The starting design was an antibody Fv modelled against a WSC domain-containing protein from Phanerochaete carnosa, where it sat across a surface made largely of loops. All structures and binding outcomes described here were computed predictions rather than measurements.

Target sequence: MPCAIDNPQRVLANAIVSYLPGNTPYACTTLCAGKDYAYAGVEYGDECYCGTGYVDGVMPPAAELSDCSMLCSGGYYYYCGGSWRMQIYKFT

Starting design: VH: EVQLVESGGGLVQPGGSLRLSCAASGFTFSNYSMTWVRQAPGKGLEWIGYIMGSSGITYYASWAKSRSTISRDTSKNTVYLQMGSLRAEDMAVYYCARDGHANPSEREAWGQGTTVTVSS VL: AIRMTQSPSSFSASTGDRVTITCQASESVYGDLSWYQQKPGKAPKLLIYYASYLQSGVPSRFSGSGSGTDFTLTISSLQPEDFATYYCAQDYDSSPDFLVFGGGTKVEIK

The predicted pose of the binder on its target:
């Protein structure tokens, strides 16, 4: 999902958060894949979420892409979500 | 045990500048973003900007961007606000606050503020 | 930029009253709205985040509701320590500004 609406209960199932000073979509997906998670999400610039799927198997609501406009902590060339906005990557 | 202590307020002249400090303790400094907010006498709260604790990337309110710089010294657990071209409307109490979006229940921590007075 | 309008700007109330304060955003902020309490000479204190989630240590008489553009803070039974000014704030990052406060609502002793 290019930009999902998150909430305090979280939209990724069994989510674990890491604060990455070098956060990017690539860094976060690499971290989560290395931990055998199938889902990764970047939010609020430096937050990296690893999860096992969507909570209750339901895709979160989509937001406008412009809502995911916070710069990644890992560089000026990437966006890493926003306030309660997660960019979600699934990998197999 | 979480503490934020602002300092550096005082009397400044119009056209001058301010340089404020926010010393933090009681938490892992790099895990939290820090925010500056001000309040003019008898007025509401006004966001100035924030600095990301993990990377030092800064964001500013549109009105503040041209004359403000937020920075940090991680060895001193301190965030700074510099603002130039001061005017009467910049007279305010300036607060720093901790912002921990990943765990919102730990988000709140505010300093007691430092007062900037702009002479006429 | 998104404008935040609070109503009322002030009012008088008695201990035990049910108090309702409203906040309206000029554009949808979804659930990205917080409520703060401020007493004179003190820093603001976060009460409610994401429209309806109670901050740790805040009494359960405080509650928040709403989504999109219309939000409400409710105090079910006003206590002496609740006489203060209340601010809503949005942190919806598609706004030009990441954080915008409402004008405040002052709750005074009747």
């Amino acid at each position: 999902m290019p930009c999902a609406i998150d909430n305090p209960q979280r939209v990724l199932a069994n989510a674990i958060v890491s604060y990455l000073p070098g956060n990017t979509p690539y860094a976060c997906t690499t971290l989560c894949a290395g931990k055998d998670y199938a889902y990764a999400g970047v939010e609020y610039g430096d937050e990296c979420y690893c999860g096992t799927g969507y909570v209750d198997g339901v895709m979160p609501p989509a937001a406008e892409l412009s809502d995911c406009s916070m710069l990644c902590s890992g560089g000026y060339y990437y966006y890493c979500g926003g306030s309660w906005r997660m960019q979600i990557y699934k990998f197999t | 045990e979480v503490q934020l202590v602002e300092s550096g307020g005082g009397l400044v002249q119009p056209g001058g500048s301010l340089r404020l400090s926010c010393a933090a303790s009681g938490f892992t400094f790099s895990n939290y973003s820090m925010t500056w907010v001000r309040q003019a006498p008898g007025k509401g709260l006004e966001w100035i900007g924030y600095i990301m604790g993990s990377s030092g990337i800064t964001y500013y309110a549109s009105w503040a961007k041209s004359r403000s710089t937020i920075s940090r010294d991680t060895s001193k657990n301190t965030v700074y606000l510099q603002m130039g071209s001061l005017r009467a409307e910049d007279m305010a109490v300036y607060y720093c606050a901790r912002d921990g979006h990943a765990n919102p229940s730990e988000r709140e921590a505010w300093g007691q503020g430092t007062t900037v007075t702009v002479s006429s | 930029a998104i404008r935040m309008t609070q109503s009322p700007s002030s009012f008088s109330a008695s201990t035990g009253d049910r108090v309702t304060i409203t906040c309206q955003a000029s554009e949808s902020v979804y659930g990205d709205l917080s409520w703060y309490q401020q007493k004179p000479g003190k820093a603001p204190k976060l009460l409610i985040y994401y429209a309806s989630y109670l901050q740790s240590g805040v009494p359960s008489r405080f509650s928040g509701s709403g989504s999109g553009t219309d939000f409400t803070l409710t105090i079910s039974s006003l206590q002496p320590e609740d006489f203060a000014t209340y601010y809503c704030a949005q942190d919806y990052d598609s706004s030009p500004d990441f954080l915008v406060f409402g004008g405040g609502t002052k709750v005074e002793i009747k």

Numbering is sequential along each chain; binder residues are marked heavy or light, and unmarked residues belong to the target. In CDR-H3, heavy H101 and heavy A102 reached R10, Y44, E47 and W84, while CDR-H2 lay against D46, M70 and S73. The light chain covered P8, D67 and the loop from G82 to R85.

The first round introduced heavy S54W in CDR-H2, and the variant was predicted to bind worse than the starting design. Serine had touched D46 and hydrogen-bonded to it, whereas with tryptophan the binder could not be placed reliably. A small hydroxyl group presumably suited this acidic neighbour better than a bulky ring.

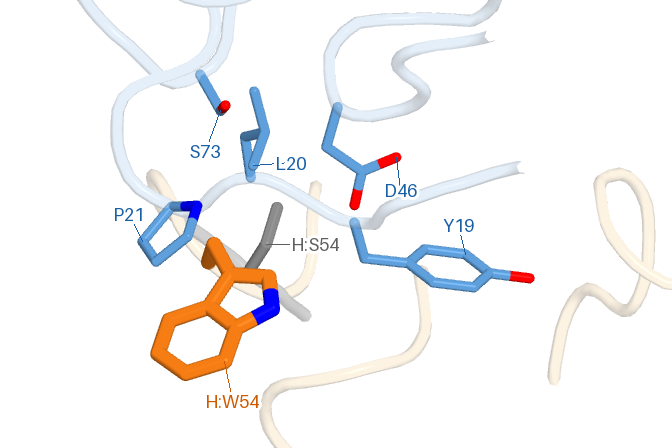
Heavy S54W is shown near target Y19, P21, D46 and S73, with the old side chain gray, the new one orange and target residues blue. Dashes in these pictures mark polar contacts in a single prediction; a bond that most other predictions lack is treated as absent in the text.

For light Y49K, a framework mutation, the model indicated impaired binding. Tyrosine had rested against P8, and the lysine variant yielded no dependable binding geometry. A charge may have been poorly tolerated beside the nonpolar proline ring.

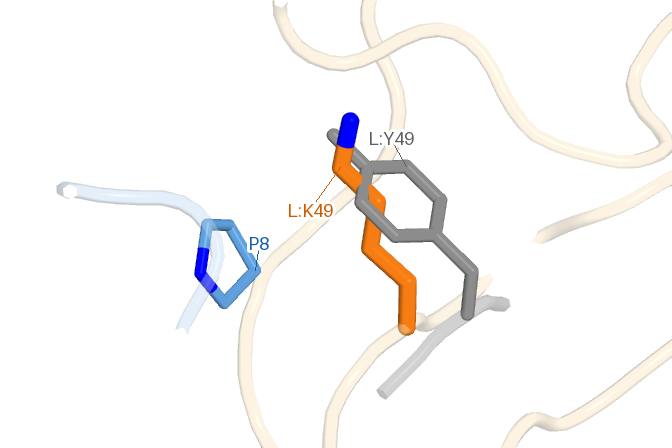
Light Y49K is shown beside target P8.

After light D93S in CDR-L3, the binder was predicted to hold the target more tightly, and this variant replaced the starting design as the incumbent. Serine kept the aspartate's contact with M70 and its hydrogen bond to the S83 backbone, but leaned on S83 instead of G82. Light Y30 also lost touch with I5. The benefit plausibly came from retaining the bond without partly burying a charge.

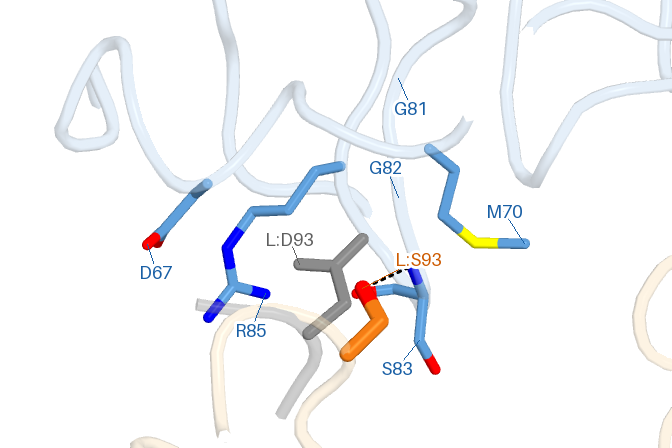
Light D93S is shown among target M70, G82 and S83.

With light S93Y at the same position, binding was expected to decrease relative to the incumbent. Tyrosine met S69 but gave up M70 and S83, including the backbone hydrogen bond, which suggested that the ring was too large for the space serine occupied.

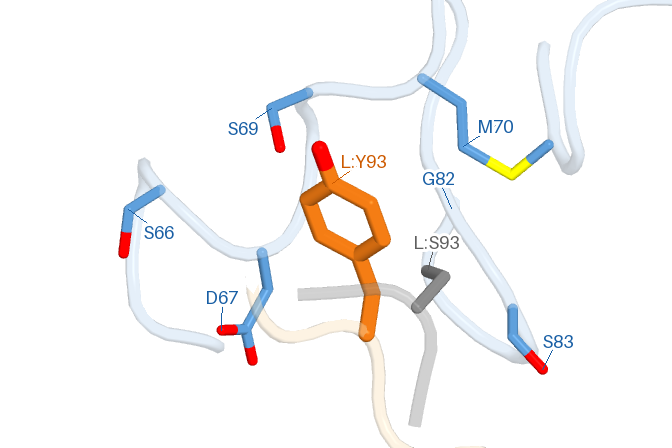
Light S93Y is shown with target S69, M70 and S83.

For the neighbouring light Y92T, the prediction was little or no change. Tyrosine had hydrogen-bonded to D67 and lain against both D67 and R85, while threonine only grazed S83. Light D91 also lost its backbone hydrogen bond to S83, and light S93 its close packing there. The contacts did not explain why these losses were tolerated.

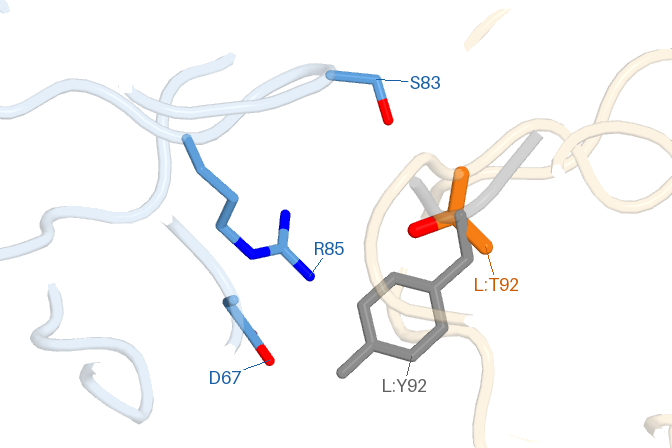
Light Y92T is shown with target D67, S83 and R85.

The light Y92E variant was predicted to bind worse than the incumbent. Glutamate replaced the hydrogen bond to D67 with a negative charge close to that aspartate, although light Y30 regained I5 and light S93 gained G82. Since threonine had been tolerated, repulsion was a likelier cause than loss of the ring.

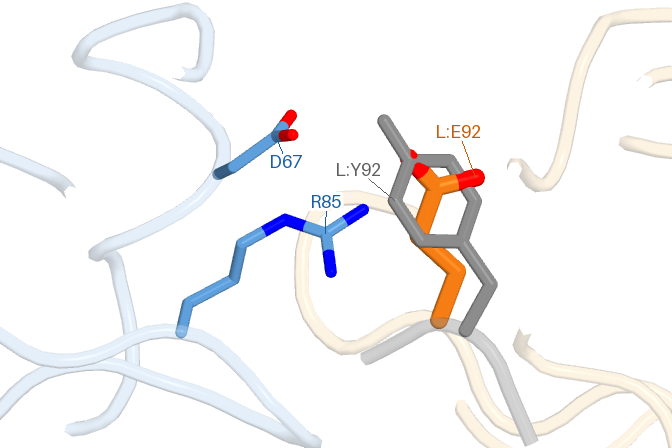
Light Y92E is shown with target D67 and R85.

The seventh round tested light Y49L, for which the model indicated improved binding, and the mutation joined light D93S in the incumbent. Where tyrosine had touched P8, leucine settled against W84, while heavy P104 lost its contact with that tryptophan. Taken with the lysine result, this suggested a preference for a compact, nonpolar side chain near the two target rings.

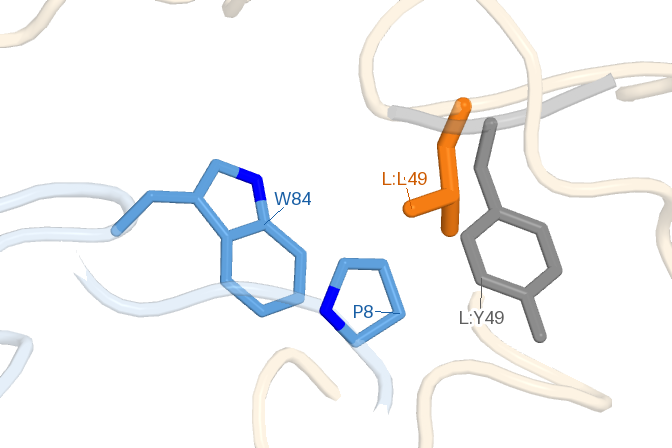
Light Y49L is shown with target P8 and W84.

After light D91Y in CDR-L3, the modelled hold on the target was far looser than the incumbent's. The backbone hydrogen bond to S83 survived, but CDR-H3 contacts shifted: heavy N103 gained a hydrogen bond to Y19, heavy P104 returned to W84, and heavy A102 left V17. The larger side chain may have crowded that loop, though these changes hardly accounted for so large a decline.

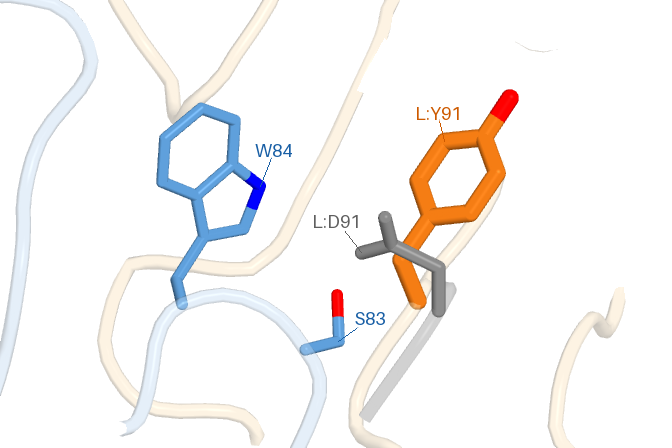
Light D91Y is shown with target S83 and W84.

With heavy R107K in CDR-H3, binding was expected to weaken. Arginine had hydrogen-bonded to Y44 in the incumbent, whereas lysine made no lasting target contact. Heavy N103 gained a bond to Y19, but heavy A102 lost V17 and light Y50 lost its bond to the D6 backbone. Because charge was conserved, the reach and bonding geometry of arginine probably mattered.

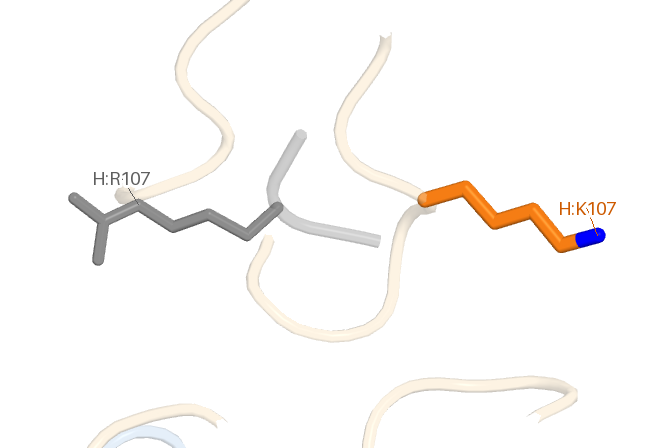
Heavy R107K is shown with the old binder laid onto the new pose and no target residue near enough to draw.

For heavy A102K, the prediction was poorer binding. Alanine had nestled against V17, Y19 and E47, with its backbone hydrogen-bonded to R10 and E47. Lysine kept only the R10 bond and lay against Y44, S83 and W84 instead. Heavy H101 lost E43, Y44 and its bond to E47 while gaining Y19, and light D32 picked up W84. The long side chain apparently did not fit against the target's strands and displaced the loop.

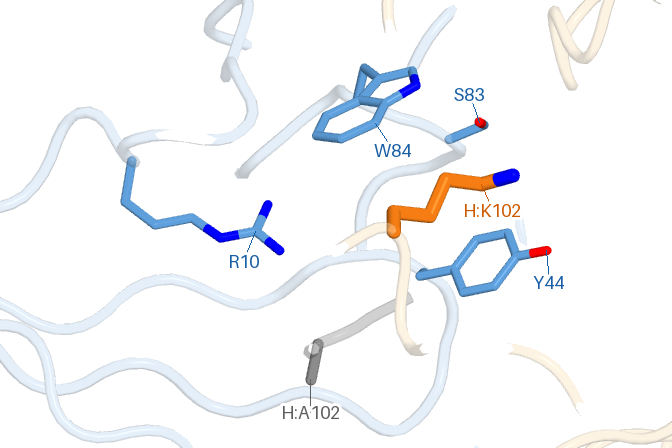
Heavy A102K is shown with target R10, Y44, S83 and W84, with the old binder laid onto the new pose.

The light D32Y variant, altered in CDR-L1, was predicted to bind far worse. Aspartate had formed a salt bridge with R85, and with tyrosine no trustworthy arrangement of the complex emerged. Removal of the charge pair and the added bulk could both have contributed.

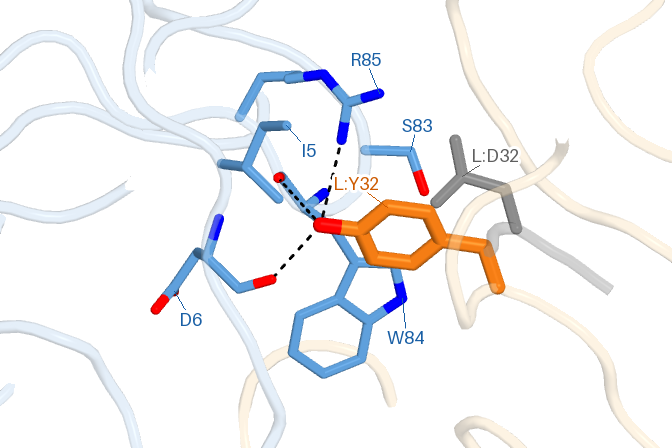
Light D32Y is shown with target I5, D6, W84 and R85.

For heavy P104F in CDR-H3, the model indicated impaired binding. Phenylalanine touched P8 just as proline had, but light Y50 lost its hydrogen bond to the D6 backbone while light Y53 gained N7. Proline restricts backbone motion, so its value may have lain in shaping the loop.

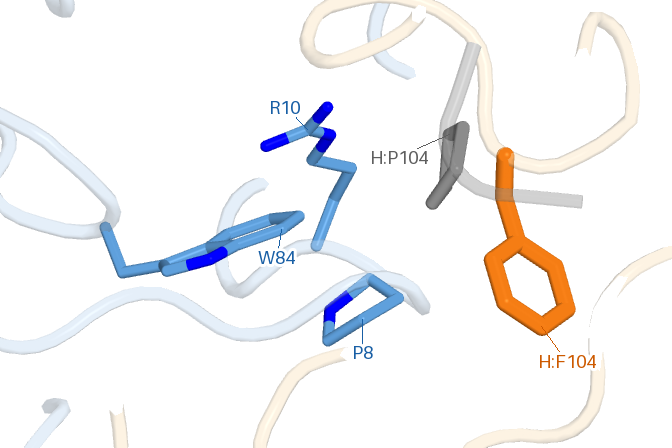
Heavy P104F is shown with target P8, R10 and W84.

After light S93N, the binder was predicted to hold on about as tightly as the incumbent, so serine was retained. Asparagine preserved the M70 contact and the bond to the S83 backbone, touched G82, and added hydrogen bonds to S69 and the D67 backbone. Light S94 also gained a bond to D67. The extra bonds brought no evident advantage, suggesting that a modest, neutral polar residue able to bond to S83 was sufficient.

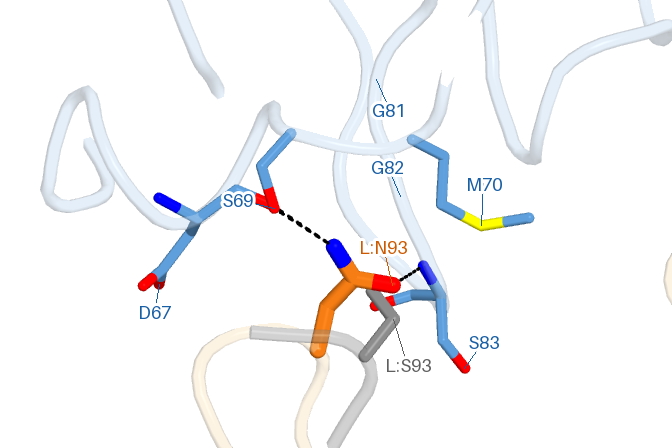
Light S93N is shown with target D67, S69, M70, G82 and S83.

With light D32S, binding was expected to fall below that of the incumbent. The salt bridge to R85 disappeared, serine merely brushed W84, and light S94 lost its hydrogen bond to the S66 backbone. A small replacement had now fared badly as well as a large one, which pointed to the negative charge itself as useful.

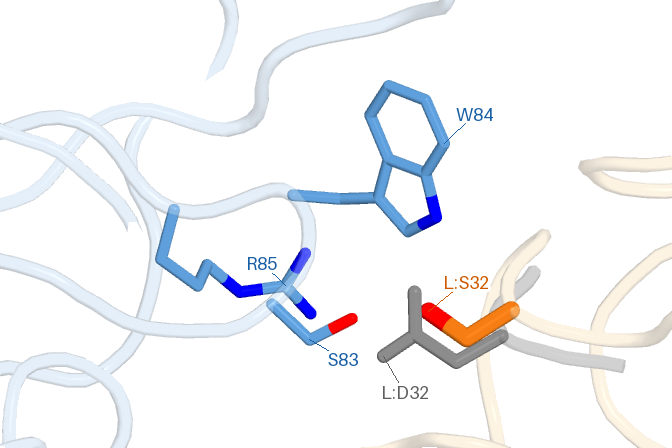
Light D32S is shown with target S83, W84 and R85.

For heavy A102L, the prediction was weaker binding. Leucine forfeited alanine's strand contacts and backbone hydrogen bonds, making only glancing contact with W84. Heavy H101 lost its backbone bond to R10 and light Y50 lost D6 and N7, although contacts formed elsewhere with N7, P21 and S73. As both charged and nonpolar replacements had disturbed the loop, size seemed the likely constraint.

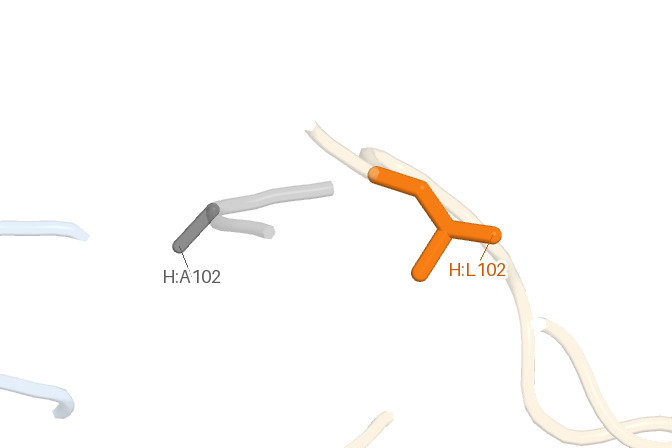
Heavy A102L is shown with the old binder laid onto the new pose and no target residue within drawing range.

The heavy Y59F variant, altered in CDR-H2, was predicted to bind worse. Without the hydroxyl, the hydrogen bond to the L71 backbone was gone and the ring rested on M70. Light S93 also lost M70, and light S94 lost D67. The hydroxyl may have secured this edge of the interface for both chains.

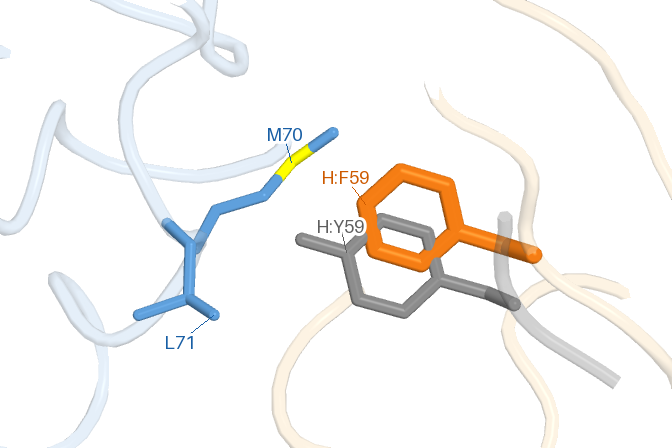
Heavy Y59F is shown with target M70 and L71.

For light G31N in CDR-L1, the model indicated improved binding, and the variant became the incumbent. Neither glycine nor asparagine made persistent contact with the target, so the contacts offered no explanation. Replacing a flexible glycine might have steadied the loop carrying light D32.

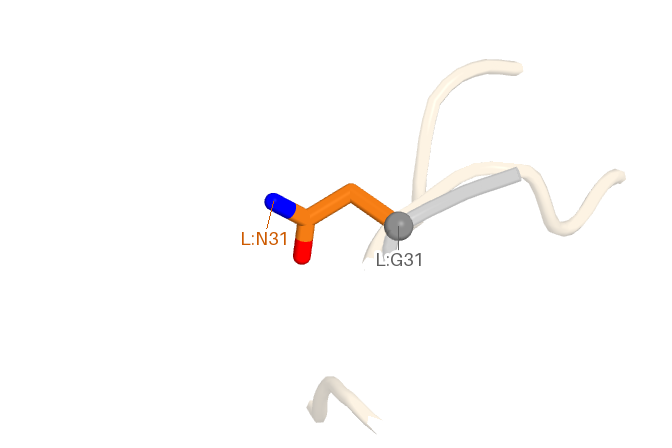
Light G31N is shown with no target residue close enough to draw.

The best design overall thus carried light D93S, light Y49L and light G31N. It was predicted to bind far better than the starting design, and its interface was modelled with confidence.

Final design: VH: EVQLVESGGGLVQPGGSLRLSCAASGFTFSNYSMTWVRQAPGKGLEWIGYIMGSSGITYYASWAKSRSTISRDTSKNTVYLQMGSLRAEDMAVYYCARDGHANPSEREAWGQGTTVTVSS VL: AIRMTQSPSSFSASTGDRVTITCQASESVYNDLSWYQQKPGKAPKLLILYASYLQSGVPSRFSGSGSGTDFTLTISSLQPEDFATYYCAQDYSSSPDFLVFGGGTKVEIK

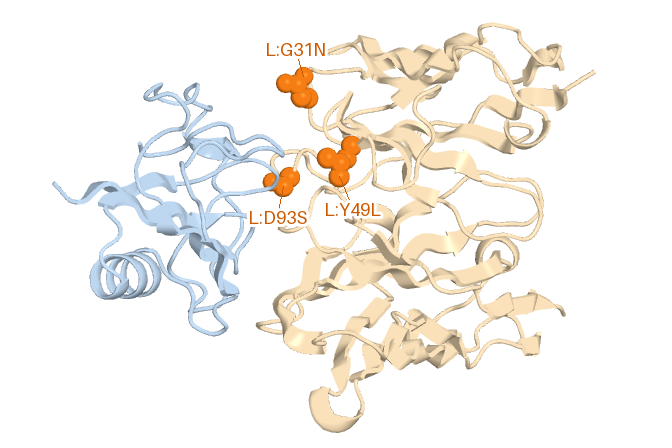
The whole final complex is shown with the target pale blue, the binder pale orange and the side chains that differ from the start as orange spheres.

In the heavy chain, the predictions favored a closely seated CDR-H3, with heavy H101 against Y44, E47 and W84, a small alanine at heavy 102, proline at heavy 104 and arginine at heavy 107 reaching Y44. In CDR-H2 they favored the hydroxyl-bearing heavy S54 and heavy Y59, bonded to D46 and the L71 backbone respectively.

In the light chain, they favored aspartate at light 32 opposite R85, a compact nonpolar residue at light 49 against P8 and W84, and a small, neutral polar residue at light 93 beside M70 and S83. Asparagine was preferred to glycine at light 31 despite making no steady contact, and light 92 accepted either tyrosine or threonine. The predictions argued against a negative charge at light 92 near D67, lysine at light 49, and added bulk at heavy 54, 102 and 104 or light 93, with the largest penalties for tyrosine at light 32 and light 91.